# Fitting a nanobody to a DUF1508 domain-containing protein

The nanobody covers a surface of strands and adjoining loops on a DUF1508 domain-containing protein, where charged side chains lie near hydrophobic ones. All structures and reported effects on binding come from computation, not experiment.

Target sequence: MSGWFELKQYGSGAFRFLLKSRDAQTMLQSDRYPCRDSAEAAIALFRTHCASANHYEKKIAPGGKSYFNLKAGKEVILVSHLYDSEPTRESAIEAIMQAGTSERVELLSV

Starting nanobody: QVQLVESGGGLVQPGRSLRLSCAASGYPLSYLSTAWYRQAPGKQRELVASIFKGGETDYADSVKGRFTISRDNGKNTVYLQMNSLKPEDTAVYYCNVGSGDYWGQGTQVTVSS

This is the structural model for those sequences.
Amino acid sequence: MSGWFELKQYGSGAFRFLLKSRDAQTMLQSDRYPCRDSAEAAIALFRTHCASANHYEKKIAPGGKSYFNLKAGKEVILVSHLYDSEPTRESAIEAIMQAGTSERVELLSV
Amino acid sequence: QVQLVESGGGLVQPGRSLRLSCAASGYPLSYLSTAWYRQAPGKQRELVASIFKGGETDYADSVKGRFTISRDNGKNTVYLQMNSLKPEDTAVYYCNVGSGDYWGQGTQVTVSS
């Protein structure tokens, strides 16, 4: 059972997508996109790249917190939030790799 | 924990300019959207300007033509150039990074005679 995407519109008109686990926990929140079409394109790009571990560029921020970039070739297509530890980041990546191939997208708009 | 440091606020007379900076330590703003919000006393926080990953910008109607958002990737810093300041622009200005939804502590801008 994979998760699903939620496409959320903000009052400014900008969009984000969320990746939700089977248990409805938010695994990932994307950046803002200027319109629905760009957010949907971002979901599609994420879906096609998220299942391969070699697409994840693992990073350590100054101060020692961990994050990752998801890459399509040389392009950074998503930057994660900061994780408290490398093991926490690794666990998140493994979960994202499994859930992020979902074709289920739900629109959460007003 | 991401640290966003706003700076450049102050007390200025109407018609003058200020340039606000938002610097992120160790988190790459070049791949991210960044927005400036402001909150005046007794009012809800409102969006002022956004810059998206691809460089597209958007502005609140009240600041169009006066404010410019920009990004310097070499300095990992986003700017808000505020020209022709009015008393109505008085507020605490906050920087927000879209990825992770991180906020700075804010910088005060006061426009007064």

Numbering is sequential along each chain rather than following an antibody scheme. Substitutions are always in the binder, and each round is compared with the parent sequence, the best design so far.

## p.Gly98Ile

Problem: What does p.Gly98Ile do in CDR3?

Solution: Predicted binding is greatly reduced. The Gly98 backbone hydrogen-bonds to target Arg16, whereas the isoleucine variant cannot be placed reliably. This position may need glycine's small size or flexibility.

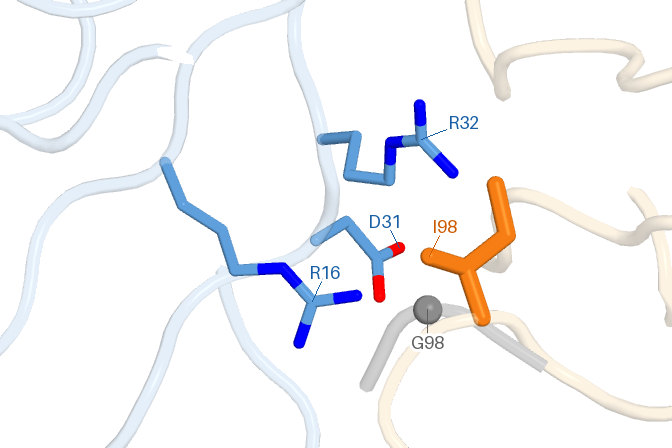
p.Gly98Ile is shown with the old residue in gray, the new in orange, and target Arg16, Asp31 and Arg32 in blue. In every panel, a dashed line is a polar contact in that particular model; the text counts only contacts that most of the models share.

## p.Ser99Pro and p.Gly100Ser

Problem: How do p.Ser99Pro and p.Gly100Ser affect CDR3?

Solution: The variant is a better predicted binder and becomes the parent sequence. Ser99 bonded to target Asp31 and Val79; Pro99 instead makes backbone hydrogen bonds to target Arg16 and Gln29 and rests against Ser30 and Asp31. Position 100 stays peripheral, while binder Gln1 gains a backbone bond to target Pro62. Proline may stiffen the loop usefully, though neither substitution is tested alone.

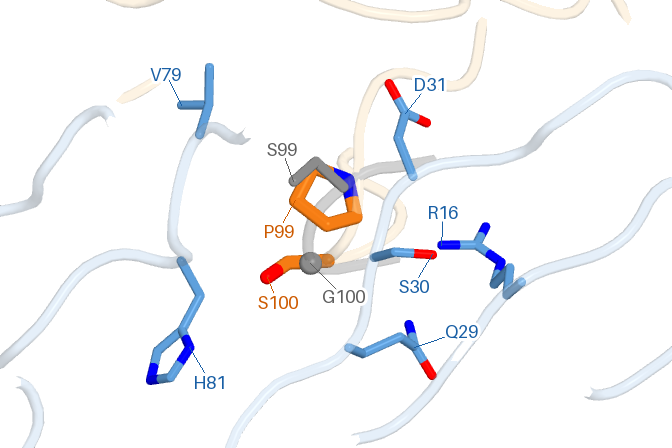
p.Ser99Pro and p.Gly100Ser appear with target Arg16, Gln29, Ser30, Asp31, Val79 and His81.

## p.Tyr27Thr and p.Pro28Tyr

Problem: What follows from p.Tyr27Thr and p.Pro28Tyr in CDR1?

Solution: Predicted binding is sharply reduced. Tyr27 lay against target Val79 and bonded to the Ser80 backbone, while Pro28 grazed target Tyr67. Neither replacement keeps a stable contact, and binder Val2 and Tyr31 also lose hydrophobic contacts. The relocated ring apparently cannot do the same job.

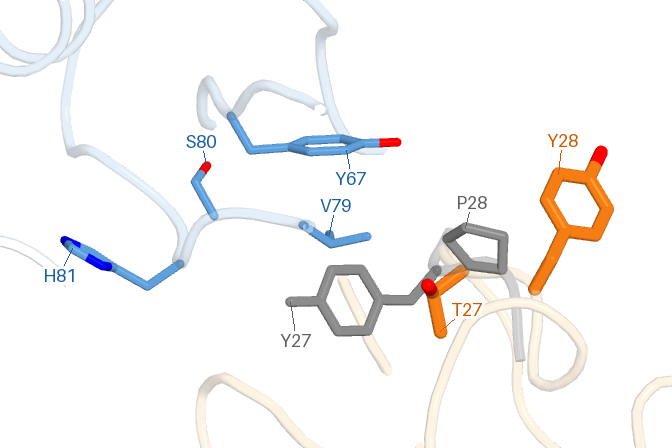
p.Tyr27Thr and p.Pro28Tyr are drawn with target Tyr67, Val79, Ser80 and His81.

## p.Gly98Pro and p.Asp101Gly

Problem: How does CDR3 respond to p.Gly98Pro and p.Asp101Gly?

Solution: This is a much poorer predicted binder, with no dependable docking position. Glycine removes the carboxylate that formed a salt bridge with target Arg16, and proline restricts the backbone at 98. Either could be responsible.

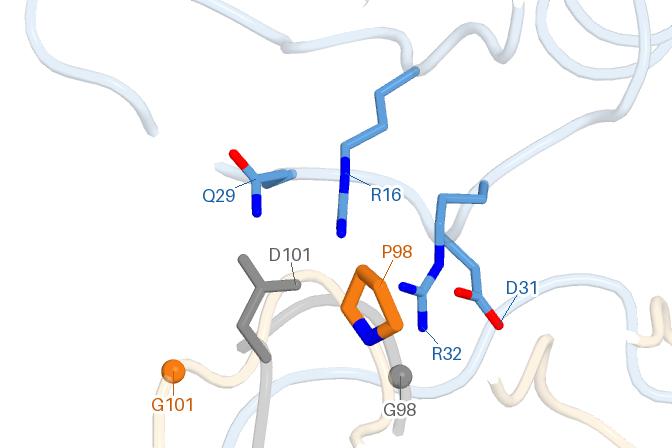
p.Gly98Pro and p.Asp101Gly are overlaid on the parent's pose beside target Arg16, Gln29, Asp31 and Arg32.

## p.Ser33Tyr and p.Asp101Val

Problem: What comes of p.Ser33Tyr in CDR1 with p.Asp101Val in CDR3?

Solution: Predicted binding is reduced. Tyr33 keeps the backbone bond to target Asp31 and leans on Arg32, but loses serine's side-chain bonds to both. Val101 cannot form a salt bridge with target Arg16. This charged patch seems to prefer polar partners.

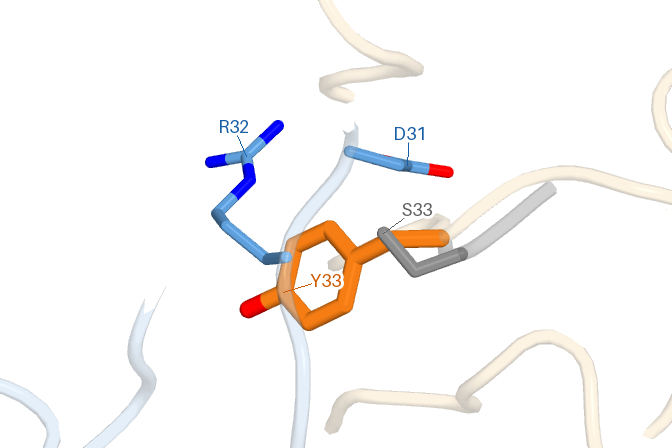
p.Ser33Tyr is shown with target Asp31 and Arg32.

## p.Gly98Lys

Problem: What is the effect of p.Gly98Lys in CDR3?

Solution: The result is a far poorer predicted binder. Gly98 sits lightly against target Arg16, Asp31 and Arg32, and with lysine the model finds no trustworthy arrangement. The nearby arginines may repel it, but uncharged isoleucine fared similarly, suggesting a constraint on space or backbone shape.

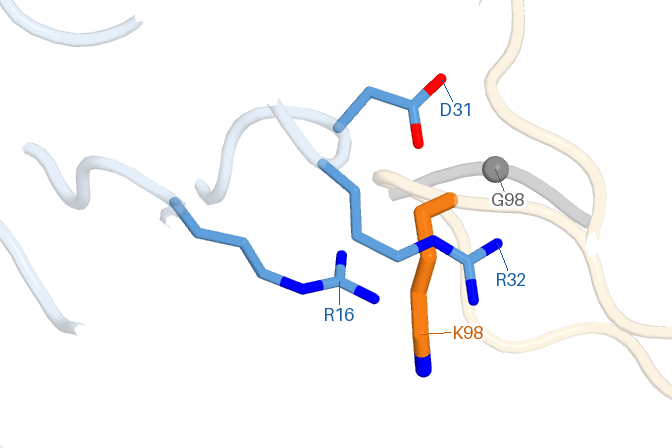
p.Gly98Lys is overlaid on the parent's pose beside target Arg16, Asp31 and Arg32.

## p.Asp58Gln

Problem: What does p.Asp58Gln do in CDR2?

Solution: Predicted binding is essentially unchanged, so the parent stays. Asp58 only brushed target Ser12; the longer glutamine reaches target Pro34 and hydrogen-bonds to its backbone. Such peripheral contacts may add little.

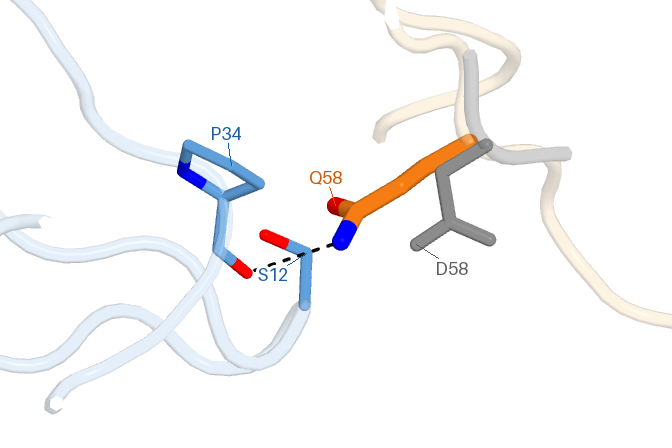
p.Asp58Gln appears with target Ser12 and Pro34.

## p.Ser33Lys and p.Glu56Lys

Problem: How do p.Ser33Lys in CDR1 and p.Glu56Lys in CDR2 fare?

Solution: Predicted binding is strongly reduced, and the complex becomes uncertain. Ser33 bonded to target Asp31 and Arg32, and Glu56 lay against target Pro34. Added length and positive charge near that arginine may be unwelcome.

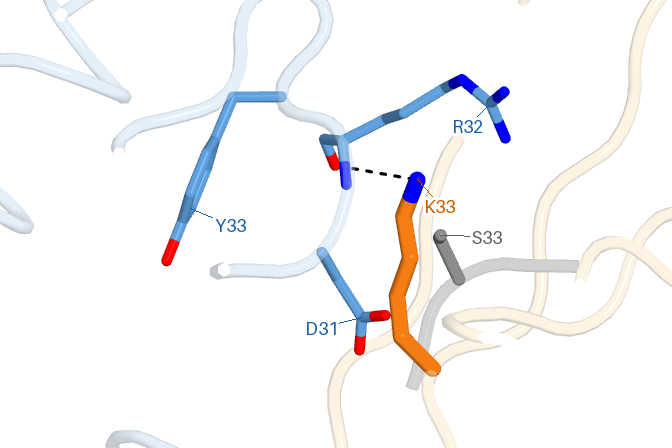
p.Ser33Lys is drawn with target Asp31, Arg32 and Tyr33.

## p.Thr34Tyr and p.Tyr102Trp

Problem: What happens with p.Thr34Tyr in CDR1 and p.Tyr102Trp in CDR3?

Solution: Together they give a poorer predicted binder. Position 34 still only skims target Arg32, and Trp102 meets target Leu82 as tyrosine did. Binder Ser33 gains a backbone bond to that arginine, but binder Val2 loses Leu82, perhaps displaced by the extra bulk.

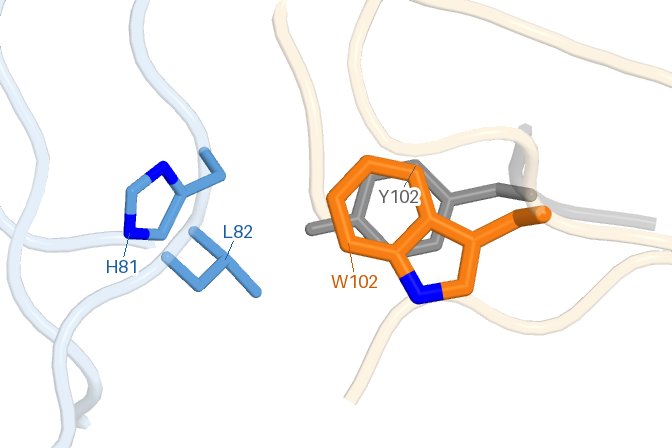
p.Tyr102Trp is shown with target His81 and Leu82.

## p.Phe52Trp

Problem: What does p.Phe52Trp change in CDR2?

Solution: Predicted binding is greatly reduced. Both rings lie against target Arg32, Tyr33 and Pro34, although binder Glu56 now loses Pro34. The contacts hardly explain so large a drop; tryptophan may fit this surface less well.

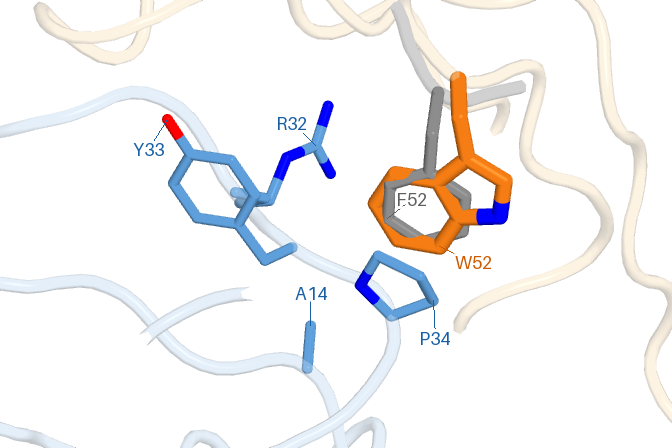
p.Phe52Trp appears with target Ala14, Arg32, Tyr33 and Pro34.

## p.Ala35Gln

Problem: How does p.Ala35Gln in CDR1 fare?

Solution: Predicted binding is improved, and the substitution joins the parent sequence. Alanine scarcely reached target Arg32, whereas glutamine lies along it. That arginine gains a hydrogen bond from binder framework Tyr37, while losing its bonds to binder Ser33 and the Asn96 backbone. The longer, neutral side chain probably seats it better.

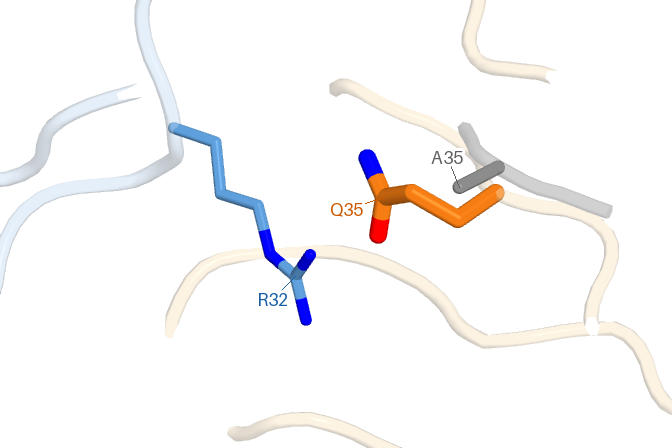
p.Ala35Gln is drawn with target Arg32.

## p.Tyr27Phe and p.Ser33Arg

Problem: What do p.Tyr27Phe and p.Ser33Arg do in CDR1?

Solution: They make a much poorer predicted binder that cannot be positioned with confidence. In this parent, Tyr27 contacts target Tyr67 and Leu82, and Ser33 bonds to target Asp31. Phenylalanine keeps the ring, so bulky, positive arginine is the likelier cause, though this is not isolated.

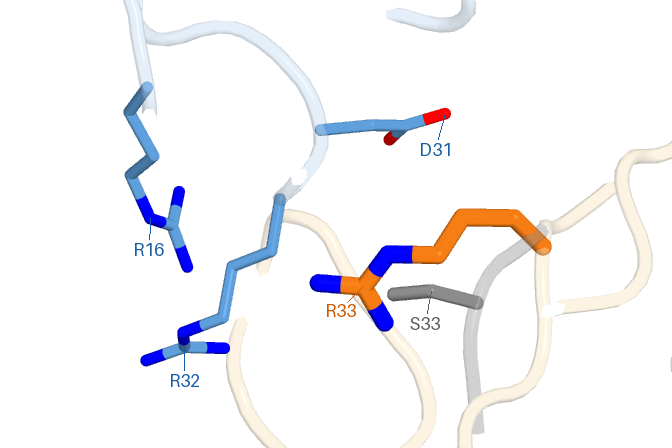
p.Ser33Arg is shown with target Arg16, Asp31 and Arg32.

## p.Tyr31Lys and p.Asn96Glu

Problem: What results from p.Tyr31Lys in CDR1 and p.Asn96Glu in CDR3?

Solution: Predicted binding stays about level, and the parent is kept. Lys31 covers target Val76 and Val79 as tyrosine did, presumably with its hydrocarbon stem. Glu96 turns a hydrogen bond to target Arg32 into a salt bridge, but binder Asp101 loses its own bridge there, so the changes may cancel.

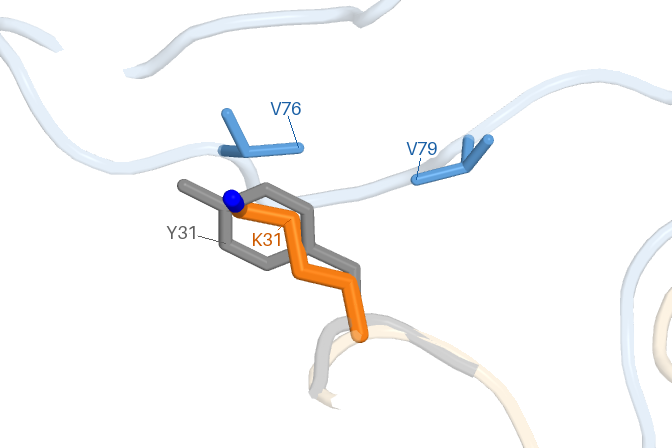
p.Tyr31Lys appears with target Val76 and Val79.

## p.Tyr27Val and p.Ser100Ala

Problem: How do p.Tyr27Val in CDR1 and p.Ser100Ala in CDR3 fare?

Solution: Predicted binding is reduced. Valine gives up tyrosine's contacts with target Tyr67 and Leu82. Ala100 touches Leu82 but lacks the hydroxyl that bonded to its backbone, and binder Pro99 loses target His81. Both truncations may contribute.

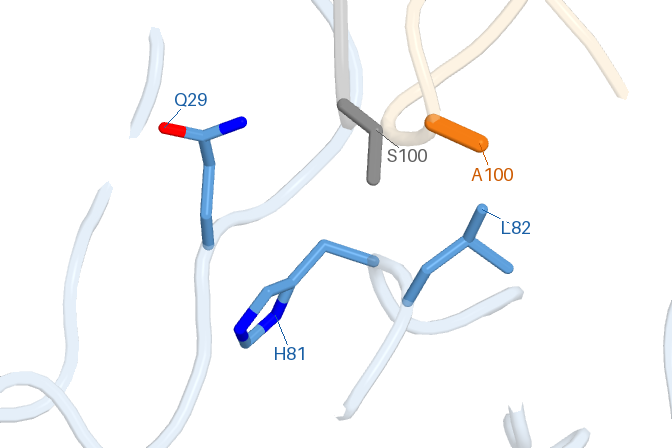
p.Ser100Ala is drawn with target Gln29, His81 and Leu82.

## p.Tyr27Asn and p.Phe52Met

Problem: What follows from p.Tyr27Asn in CDR1 and p.Phe52Met in CDR2?

Solution: The variant is a poorer predicted binder. Asn27 bonds to target Tyr67 but loses Leu82; Met52 keeps target Arg32 and Pro34 but loses Ala14 and Tyr33. Binder Gln1 shifts to new partners, and binder Tyr37 releases target Arg32. The flat rings probably covered these surfaces better.

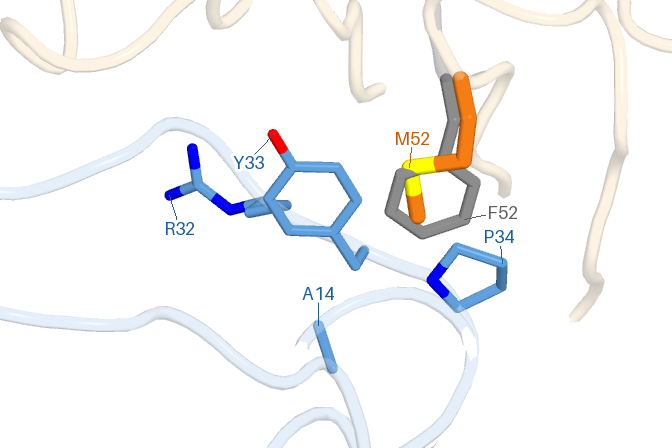
p.Phe52Met is shown with target Ala14, Arg32, Tyr33 and Pro34.

## p.Leu32Asn and p.Tyr102Ile

Problem: What comes of p.Leu32Asn in CDR1 and p.Tyr102Ile in CDR3?

Solution: Predicted binding is improved, and both are carried forward. Position 32 loosens its contact with target Val79, as does 102 with target Leu82. Binder Ser100 now rests on Leu82, and binder Val2 gains a backbone bond to target Pro62, while binder Tyr27 loses Leu82 and Asn96 its bond to target Arg32. Neighbors may settle better, but the contacts do not clearly explain the gain.

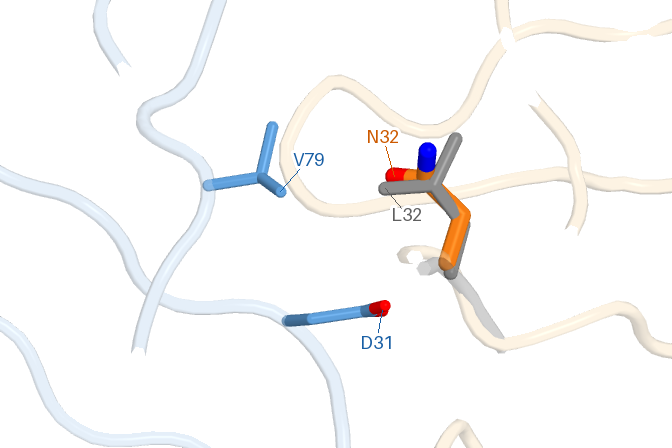
p.Leu32Asn appears with target Asp31 and Val79.

## p.Gly26Leu and p.Asp58Asn

Problem: What do p.Gly26Leu in CDR1 and p.Asp58Asn in CDR2 do?

Solution: Predicted binding is little changed, and neither is retained. Leu26 sits against target Pro62, which glycine only grazed, while binder Val2 trades its backbone bond there for a nonpolar contact. Position 58 remains at the fringe, near target Ser12.

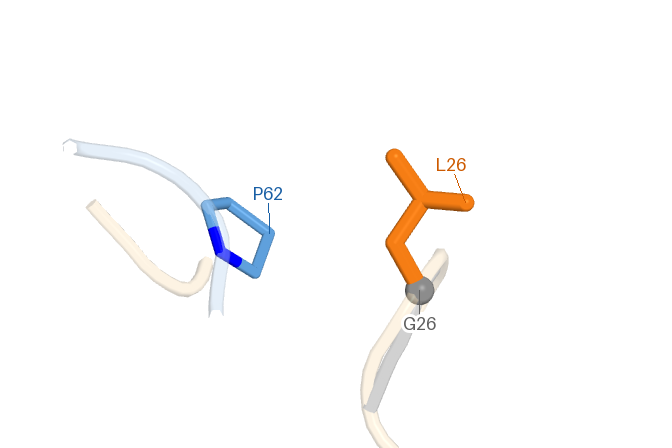
p.Gly26Leu is drawn with target Pro62.

## The resulting design

The best design carries p.Leu32Asn, p.Ala35Gln, p.Ser99Pro, p.Gly100Ser and p.Tyr102Ile. It is a far better predicted binder than the starting nanobody, with a confidently modelled interface.

Final nanobody: QVQLVESGGGLVQPGRSLRLSCAASGYPLSYNSTQWYRQAPGKQRELVASIFKGGETDYADSVKGRFTISRDNGKNTVYLQMNSLKPEDTAVYYCNVGPSDIWGQGTQVTVSS

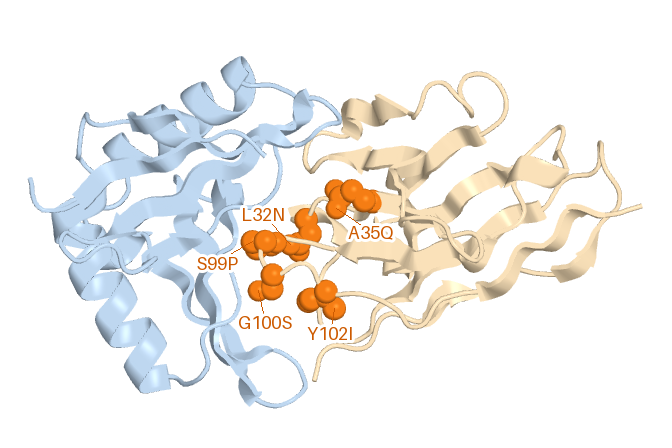
The final complex shows the target in pale blue, the binder in pale orange, and side chains that differ from the start as orange spheres.

## What this target wants

Around target Arg16, Asp31 and Arg32, the predictions favor small, hydrogen-bonding Ser33, acidic Asp101, and Gln35 beside framework Tyr37. They favor glycine at binder position 98, followed by Pro99 and Ser100 spanning the target's Gln29 and Leu82 regions. Binder Phe52 suits target Ala14 and Arg32 through Pro34, while binder Tyr27 meets target Tyr67. Binder position 31 covers target Val76 and Val79 with either a ring or a long stem. The evidence for positions 27, 31, 33 and 99 to 101 comes from paired substitutions, as does the preference for Asn32 with Ile102.

The predictions disfavor replacing Gly98 or enlarging Phe52 to tryptophan and, less certainly, bulky or positive residues at 33, shortening Tyr27, or removing the acid at 101. Extra contacts from binder positions 26 and 58 bring no evident predicted gain.